The target was the small ribosomal subunit protein bS6 from a Nitrospirota bacterium.

Target sequence: MPQDYETLYIIKADLPDEDIDKEIESITKLVEPEEGASIIELNKWGKKRLAYSIKKQRYGFYVLLRFTAGSDVPGKLTRHFRFNENILKGIVVIYDHAAGREIEVVEKKPVTPAPAEESKSADTSNNEA

Starting nanobody, numbered sequentially along the chain: QVQLQESGGGLVQPGGSLRLSCAASGDVSQILIQGWYRQSPGKQRELVATIYFDGSTRHVYSVKGRFTISRENAKNAWYLQMNSLKPEDTGVYYCHAILGGLLQSWGQGTQVTVSS

This is the structural model for those sequences.
Amino acid sequence: MPQDYETLYIIKADLPDEDIDKEIESITKLVEPEEGASIIELNKWGKKRLAYSIKKQRYGFYVLLRFTAGSDVPGKLTRHFRFNENILKGIVVIYDHAAGREIEVVEKKPVTPAPAEESKSADTSNNEA
Amino acid sequence: QVQLQESGGGLVQPGGSLRLSCAASGDVSQILIQGWYRQSPGKQRELVATIYFDGSTRHVYSVKGRFTISRENAKNAWYLQMNSLKPEDTGVYYCHAILGGLLQSWGQGTQVTVSS
Repeated sequence: MPQDYETLYIIKADLPDEDIDKEIESITKLVEPEEGASIIELNKWGKKRLAYSIKKQRYGFYVLLRFTAGSDVPGKLTRHFRFNENILKGIVVIYDHAAGREIEVVEKKPVTPAPAEESKSADTSNNEA
Repeated sequence: QVQLQESGGGLVQPGGSLRLSCAASGDVSQILIQGWYRQSPGKQRELVATIYFDGSTRHVYSVKGRFTISRENAKNAWYLQMNSLKPEDTGVYYCHAILGGLLQSWGQGTQVTVSS
């Protein structure tokens, strides 16, 4: 009985881009371990200032991942976030209203994500600790 | 530190409309996700609607087509337009924010009562 989930997680921003991509790939494979799982949407929000220091970091690389998986996956994700030194923080929640999914998802693709404001220049915080 | 304050709740007849407002103050540049939750008597707090950093929105099925979340970044405010209100929409509505580092902030709540 799969459900839809959403996870938002933060990777150390001082890693090389290749290592950030490896972390994203690892988490994606963790939620997609077998044939029944699927990715709904993966959004790299990029580097952003943290509201407070985490592991001596002031910036983090934010990723939003929505996926369909079995009910054991949130626990696996939580353990991965807890024990992975490269993950600053992460949360997993049920992505409500899979009921619309059950009514029949004849829609071909999720809505196009992409407003062009992914550049960080517009969102620079001036008041972080 | 982000402080949130709701306004706009009240008593309204079935079929009526209300617009809730959330004003944010403090380190508002750290807000990544804005939302509204509600709590009906005897029930757990439930999500109503969310706006994410990238501008995408999500509404729970029970309010889709009737409620619309929106925001004004210049005012550090977001809103819930509630149309075609039903008695089952009665509850305390809370604005909610997720900040950098995934810290959460909640408002104190505003009562919405839909009754004839």

Binding was never measured; all structures and outcomes below are computed predictions.

## Variant 1: G101N

Where G101N was made, the binder's predicted affinity climbed. The starting design could not be placed reliably on the target, but Asn101, in CDR3, settled against target Leu50, Ala51, Tyr52 and Ile54. Its side chain hydrogen-bonded to the backbone of Ala51 and Tyr52 in that loop, and its own backbone bonded to target Lys89. These bonds probably anchored CDR3, and the variant became the running best.

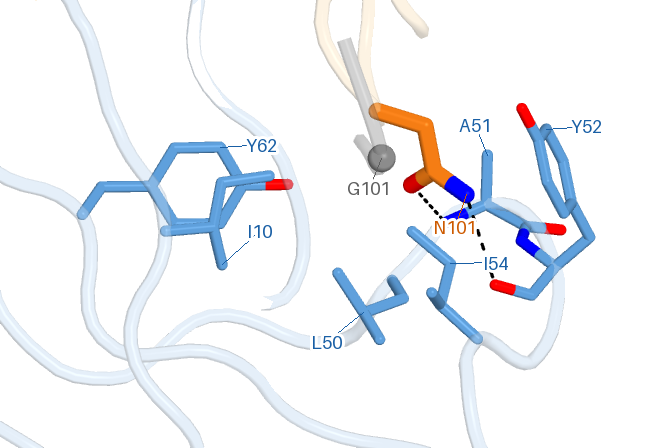
G101N near target Leu50, Ala51, Tyr52 and Ile54, with the old residue gray, the new one orange and target residues blue. In every panel, a dashed line is a polar contact in that particular model; the text counts only contacts that most of the models share.

## Variant 2: N101F

When N101F was introduced, the prediction was much looser binding. No dependable pose remained. A phenyl ring cannot make the amide's hydrogen bonds and may also have crowded the target loop, so Asn101 stayed.

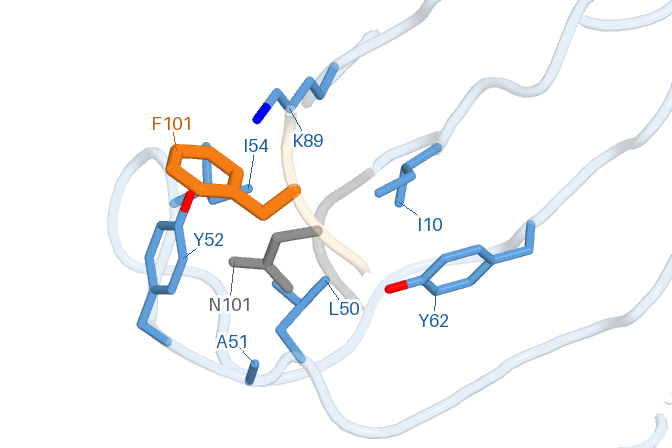
N101F laid onto the earlier pose, beside target Ala51, Tyr52 and Lys89.

## Variant 3: L102V

Upon the change L102V, the complex was predicted to form less readily. Leu102 of CDR3 had rested on a largely hydrophobic strand surface made of target Leu8, Ile10, Tyr62, Lys89, Gly90 and Ile91. With valine the pose became uncertain, perhaps because the shorter side chain filled this site poorly. Leucine was kept.

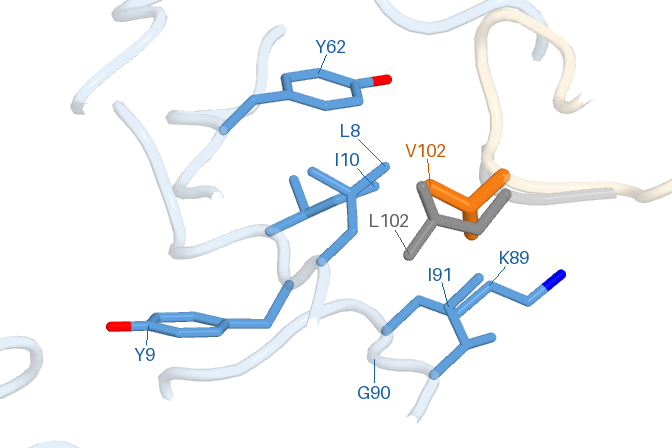
L102V laid onto the earlier pose, near target Leu8, Ile10 and Ile91.

## Variant 4: R58K

Predicted binding by the R58K variant trailed that of the running best. Arg58 of CDR2 had lain against target Tyr95 and Arg66, despite the latter's like charge. Lysine left no reliable pose and was dropped. It kept the charge but lacked the flat guanidinium group, whose packing may have offset the repulsion.

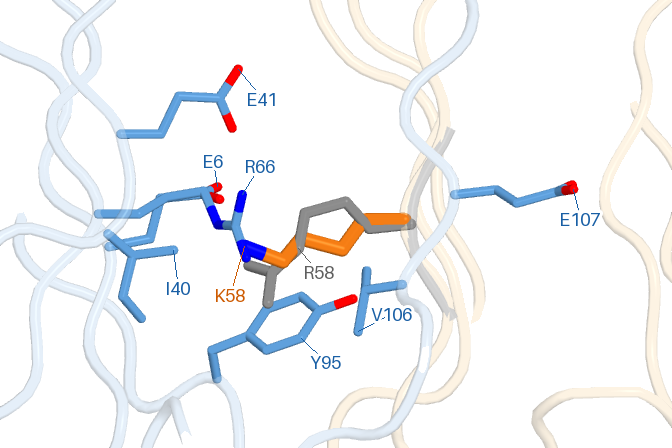
R58K laid onto the earlier pose, near target Arg66 and Tyr95.

## Variant 5: G100V

Between G100V and the running best, a large advantage in predicted binding went to the variant. Gly100 of CDR3 had only grazed target Ala51 and Tyr62. In a shifted pose, Val100 pressed against Ala51 and made a backbone hydrogen bond to Tyr62, although binder Leu102 lost contact with that tyrosine. Valine probably helped by adding nonpolar surface and stiffening the loop. The change was carried forward.

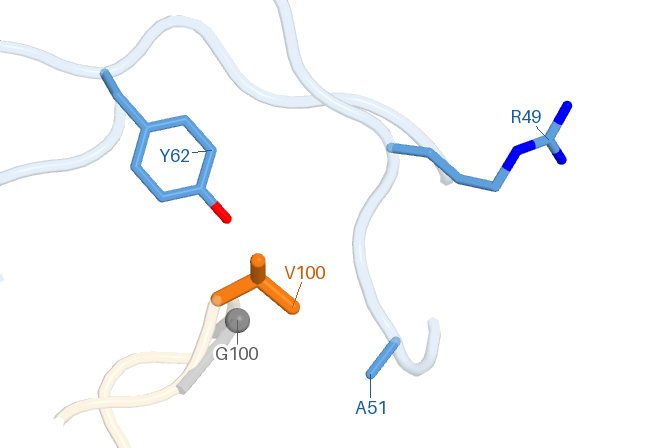
G100V near target Arg49, Ala51 and Tyr62, with the old binder laid onto the new pose.

## Variant 6: Y52V

Where Y52V was made in the binder's CDR2, predicted affinity fell steeply. The tyrosine had hydrogen-bonded to target Glu6 and Tyr95 while lying against Glu6, Trp45 and Leu64. Valine, apparently too short to span this site, reached only Trp45. The pose moved, binder Gln30 left target Ala51, and the change was discarded.

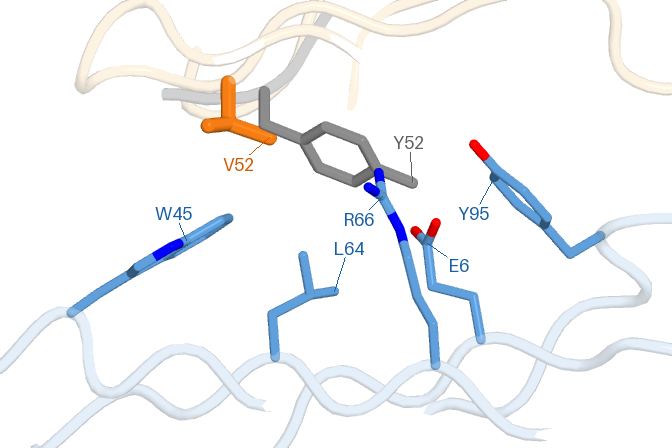
Y52V among target Glu6, Trp45, Leu64 and Tyr95.

## Variant 7: L102S

When L102S was introduced, computed binding became far looser. Leucine's contacts with target Leu8, Ile10, Lys89, Gly90 and Ile91 gave way to an uncertain pose. Small, polar serine presumably could not cover this surface, and Leu102 remained.

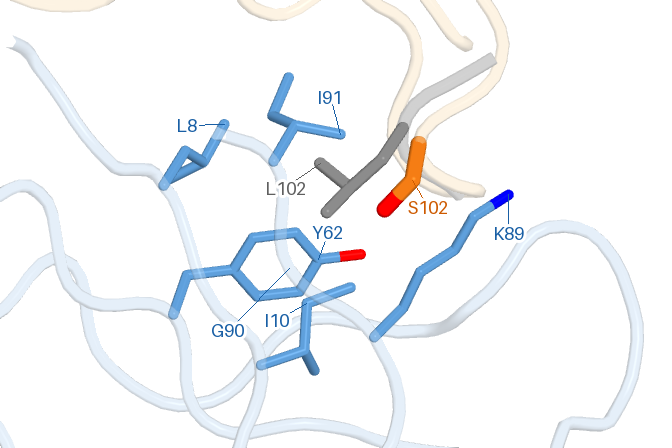
L102S laid onto the earlier pose, facing target Leu8, Ile10 and Ile91.

## Variant 8: L102Y

Upon the change L102Y, the complex was expected to form much less readily. Again the binder had no trustworthy placement, and leucine was retained. Since both smaller and larger residues had fared worse, the site appeared to select for size and shape.

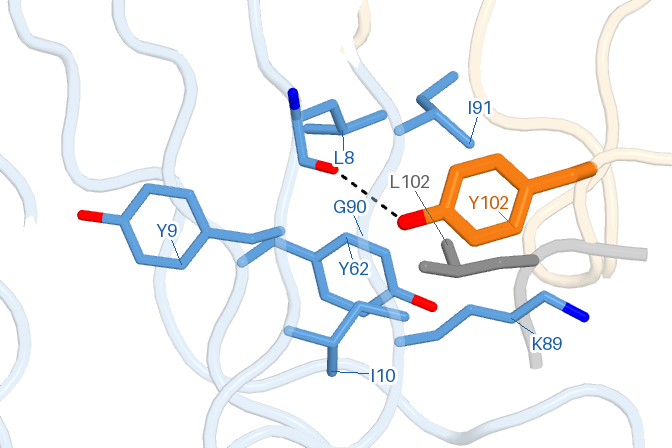
L102Y near target Leu8, Ile10, Tyr62 and Ile91.

## Variant 9: Y52F

Modelled binding by the Y52F variant lagged far behind that of the running best. Removing only the hydroxyl of binder Tyr52 was enough to leave the pose unresolved. This suggested that its hydrogen bonds to target Glu6 and Tyr95 supplied something the ring alone could not. Tyrosine stayed.

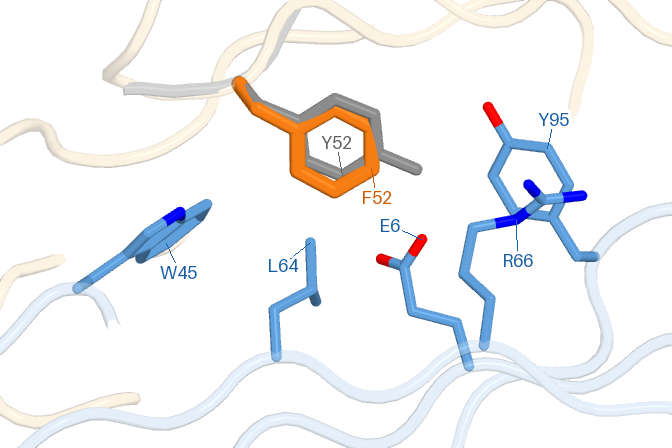
Y52F laid onto the earlier pose, near target Glu6, Trp45 and Tyr95.

## Variant 10: L102N

Between L102N and the running best, predicted binding strongly favored the running best. Asparagine is close to leucine in shape, yet it gave no reliable pose. Burying a polar amide against target Leu8, Ile10 and Ile91 was probably too costly.

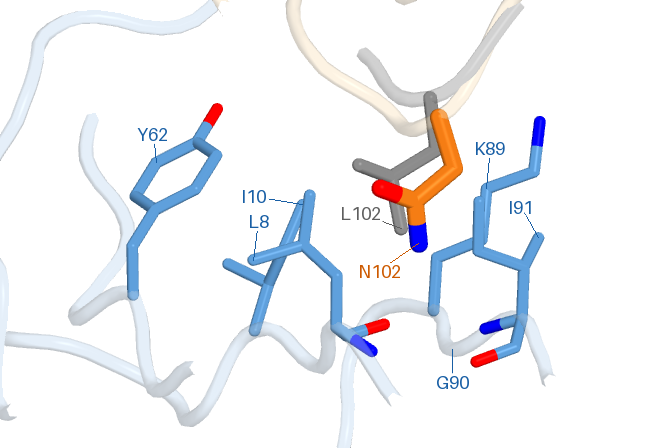
L102N laid onto the earlier pose, beside target Leu8, Ile10 and Ile91.

## Variant 11: N101L

Where N101L was made, computed affinity dropped sharply. Leucine touched target Leu50, Ala51, Tyr52 and Ile54 and kept the backbone bond to Lys89, but the side-chain hydrogen bonds vanished. As the pose shifted, binder Lys64 met target Glu102 and binder Leu103 left target Tyr52. Nonpolar contact seemed a poor substitute for those bonds, and Asn101 was kept.

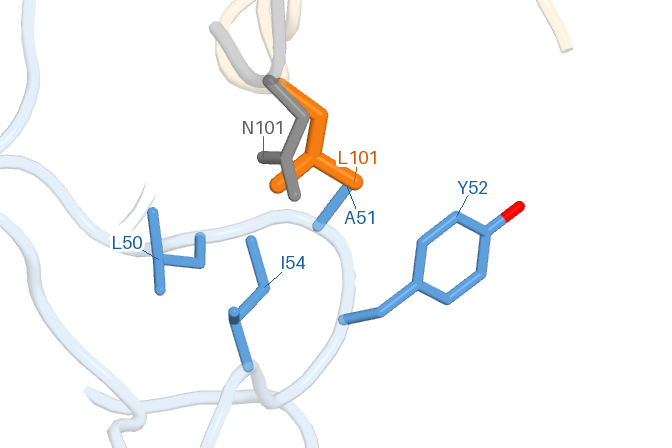
N101L near target Leu50, Ala51, Tyr52 and Ile54, with the old binder laid onto the new pose.

## Variant 12: N101S

When N101S was introduced, much looser binding was predicted. Serine preserved the backbone bond to target Lys89 but touched only Tyr52 of the target loop, which binder Leu103 lost in the altered pose. Its hydroxyl was probably too short in reach to replace the amide's hydrogen bonds. The change was dropped.

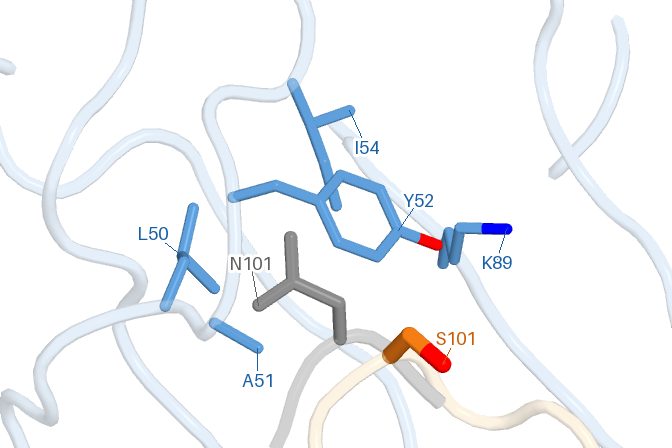
N101S beside target Ala51, Tyr52 and Lys89.

## Variant 13: D54S

Upon the change D54S, the complex was predicted to form far less readily. Asp54 of CDR2 had made only glancing contact with target Asn43 and Trp45, yet serine left no dependable pose. The contacts did not explain so large an effect. Aspartate was retained.

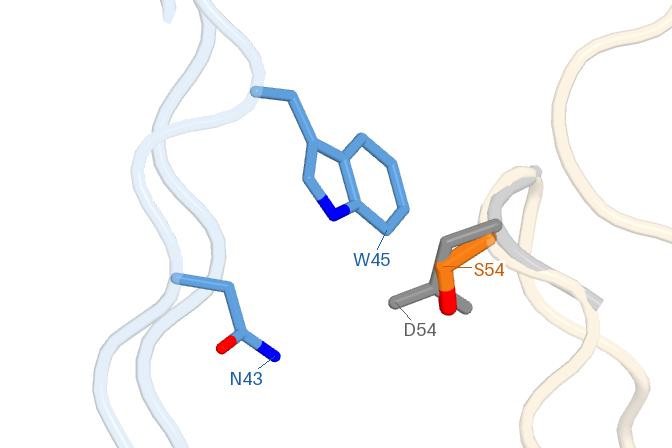
D54S laid onto the earlier pose, near target Asn43 and Trp45.

## Variant 14: L103D

Predicted binding by the L103D variant surpassed that of the running best. Leu103 of CDR3 had simply leaned on target Tyr52. After a shift in pose, Asp103 hydrogen-bonded to that tyrosine and formed a salt bridge with target Lys89. The complementary charge was the likely benefit, and the change was adopted.

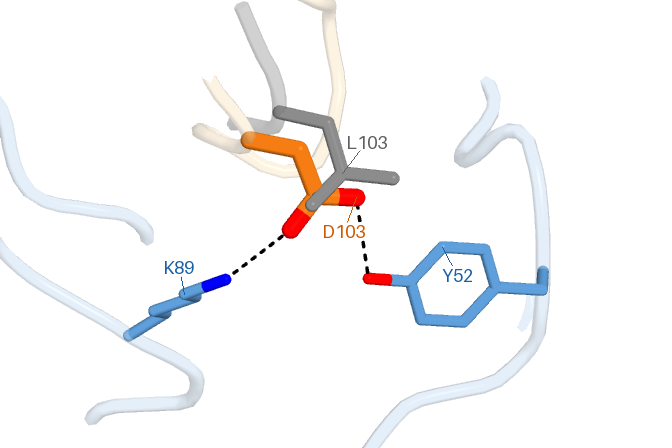
L103D beside target Tyr52 and Lys89.

## Variant 15: N101D

Between N101D and the running best, the running best held a wide advantage in computed binding. The pose moved, and Asp101 kept only the backbone bond to target Lys89. Aspartate matches asparagine in size but has no NH₂ group, so donating a hydrogen bond to the target's backbone appeared important. The added charge may also have been unfavorable.

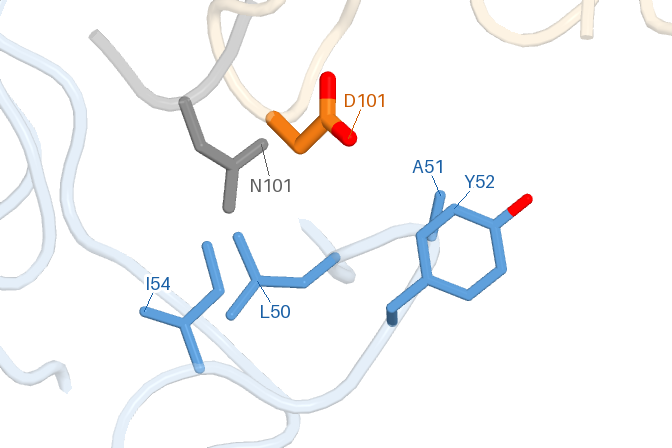
N101D near target Leu50, Ala51, Tyr52 and Ile54.

## Variant 16: F53H

Where F53H was made, predicted affinity rose. Phe53 of CDR2 had sat against target Trp45 and Lys48. In an adjusted pose, histidine preserved both contacts and added a hydrogen bond to Lys48. A ring with a polar nitrogen seemed to suit these aromatic and charged neighbors, and the variant became the running best.

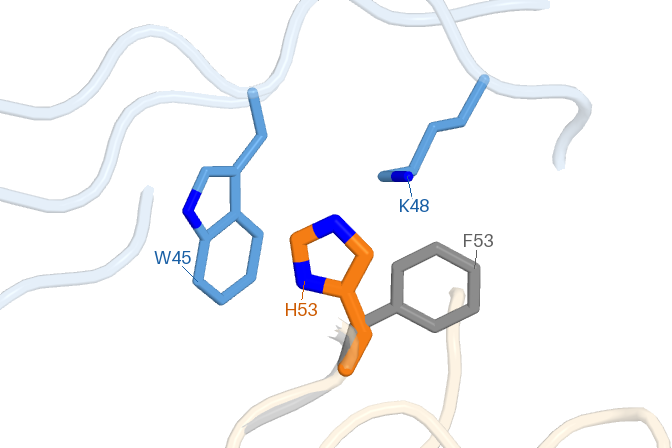
F53H beside target Trp45 and Lys48, with the old binder laid onto the new pose.

## Variant 17: D103Y

When D103Y was introduced, modelled binding loosened greatly. Tyr103 touched and hydrogen-bonded to target Tyr52, but the salt bridge to target Lys89 was gone. The pose also shifted, taking binder Val100 out of its packing against target Tyr62. As with leucine here, the missing charge was the likeliest weakness, and Asp103 stayed.

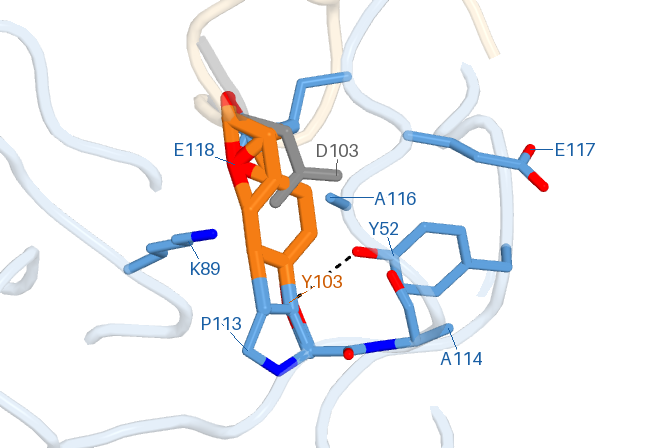
D103Y near target Tyr52 and Lys89, with the old binder laid onto the new pose.

## Variant 18: N101G

Upon the reversion N101G, the complex was expected to form much less readily. Glycine retained only the backbone bond to target Lys89. In the displaced pose, binder His53 and Val100 no longer nestled against target Lys48 and Tyr62, respectively. Asn101 apparently still steadied the wider interface, and it was kept.

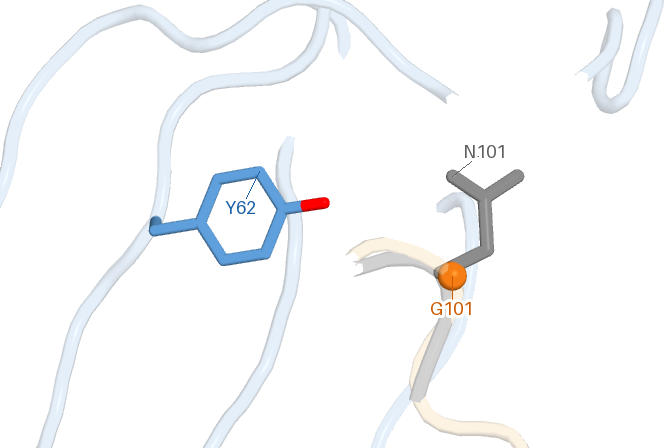
N101G near target Tyr62, with the old binder laid onto the new pose.

## What the predictions favored

The best design overall carried F53H, G100V, G101N and L103D. Its interface was modelled with confidence, and its predicted binding far exceeded that of the start.

Final sequence: QVQLQESGGGLVQPGGSLRLSCAASGDVSQILIQGWYRQSPGKQRELVATIYHDGSTRHVYSVKGRFTISRENAKNAWYLQMNSLKPEDTGVYYCHAILVNLDQSWGQGTQVTVSS

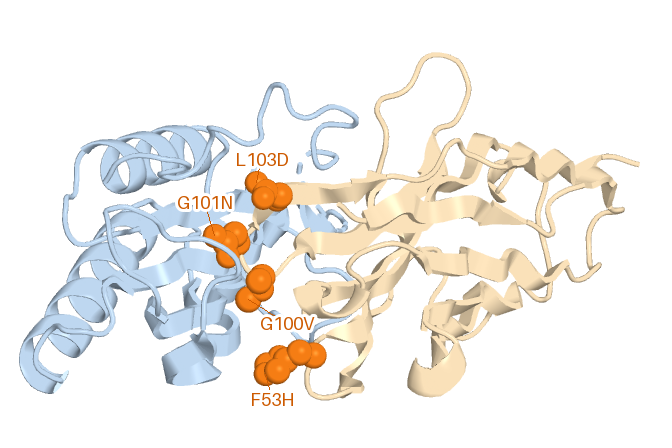
The final complex, with the target pale blue, the binder pale orange and the side chains that differ from the start as orange spheres.

In CDR3, the predictions favored four neighbors with distinct roles: a compact nonpolar valine at 100 against target Ala51 and Tyr62, an asparagine at 101 bonded to the backbone of target Ala51 and Tyr52, a leucine at 102 over target Leu8, Ile10 and Ile91, and an acidic side chain at 103 paired with target Lys89.

In CDR2, they favored a tyrosine at 52, with its ring against target Trp45 and Leu64 and its hydroxyl bonded to Glu6; in the final model, the bond to target Tyr95 came from binder Thr50. They also preferred a polar ring at 53 beside target Lys48, arginine over lysine at 58 and, for unclear reasons, aspartate over serine at 54.

The predictions argued against removing the amide at binder position 101, the hydroxyl at 52 or the charge at 103, and against smaller, bulkier or polar residues at 102. Even close chemical relatives were poor substitutes when they gave up a specific hydrogen bond or a close fit.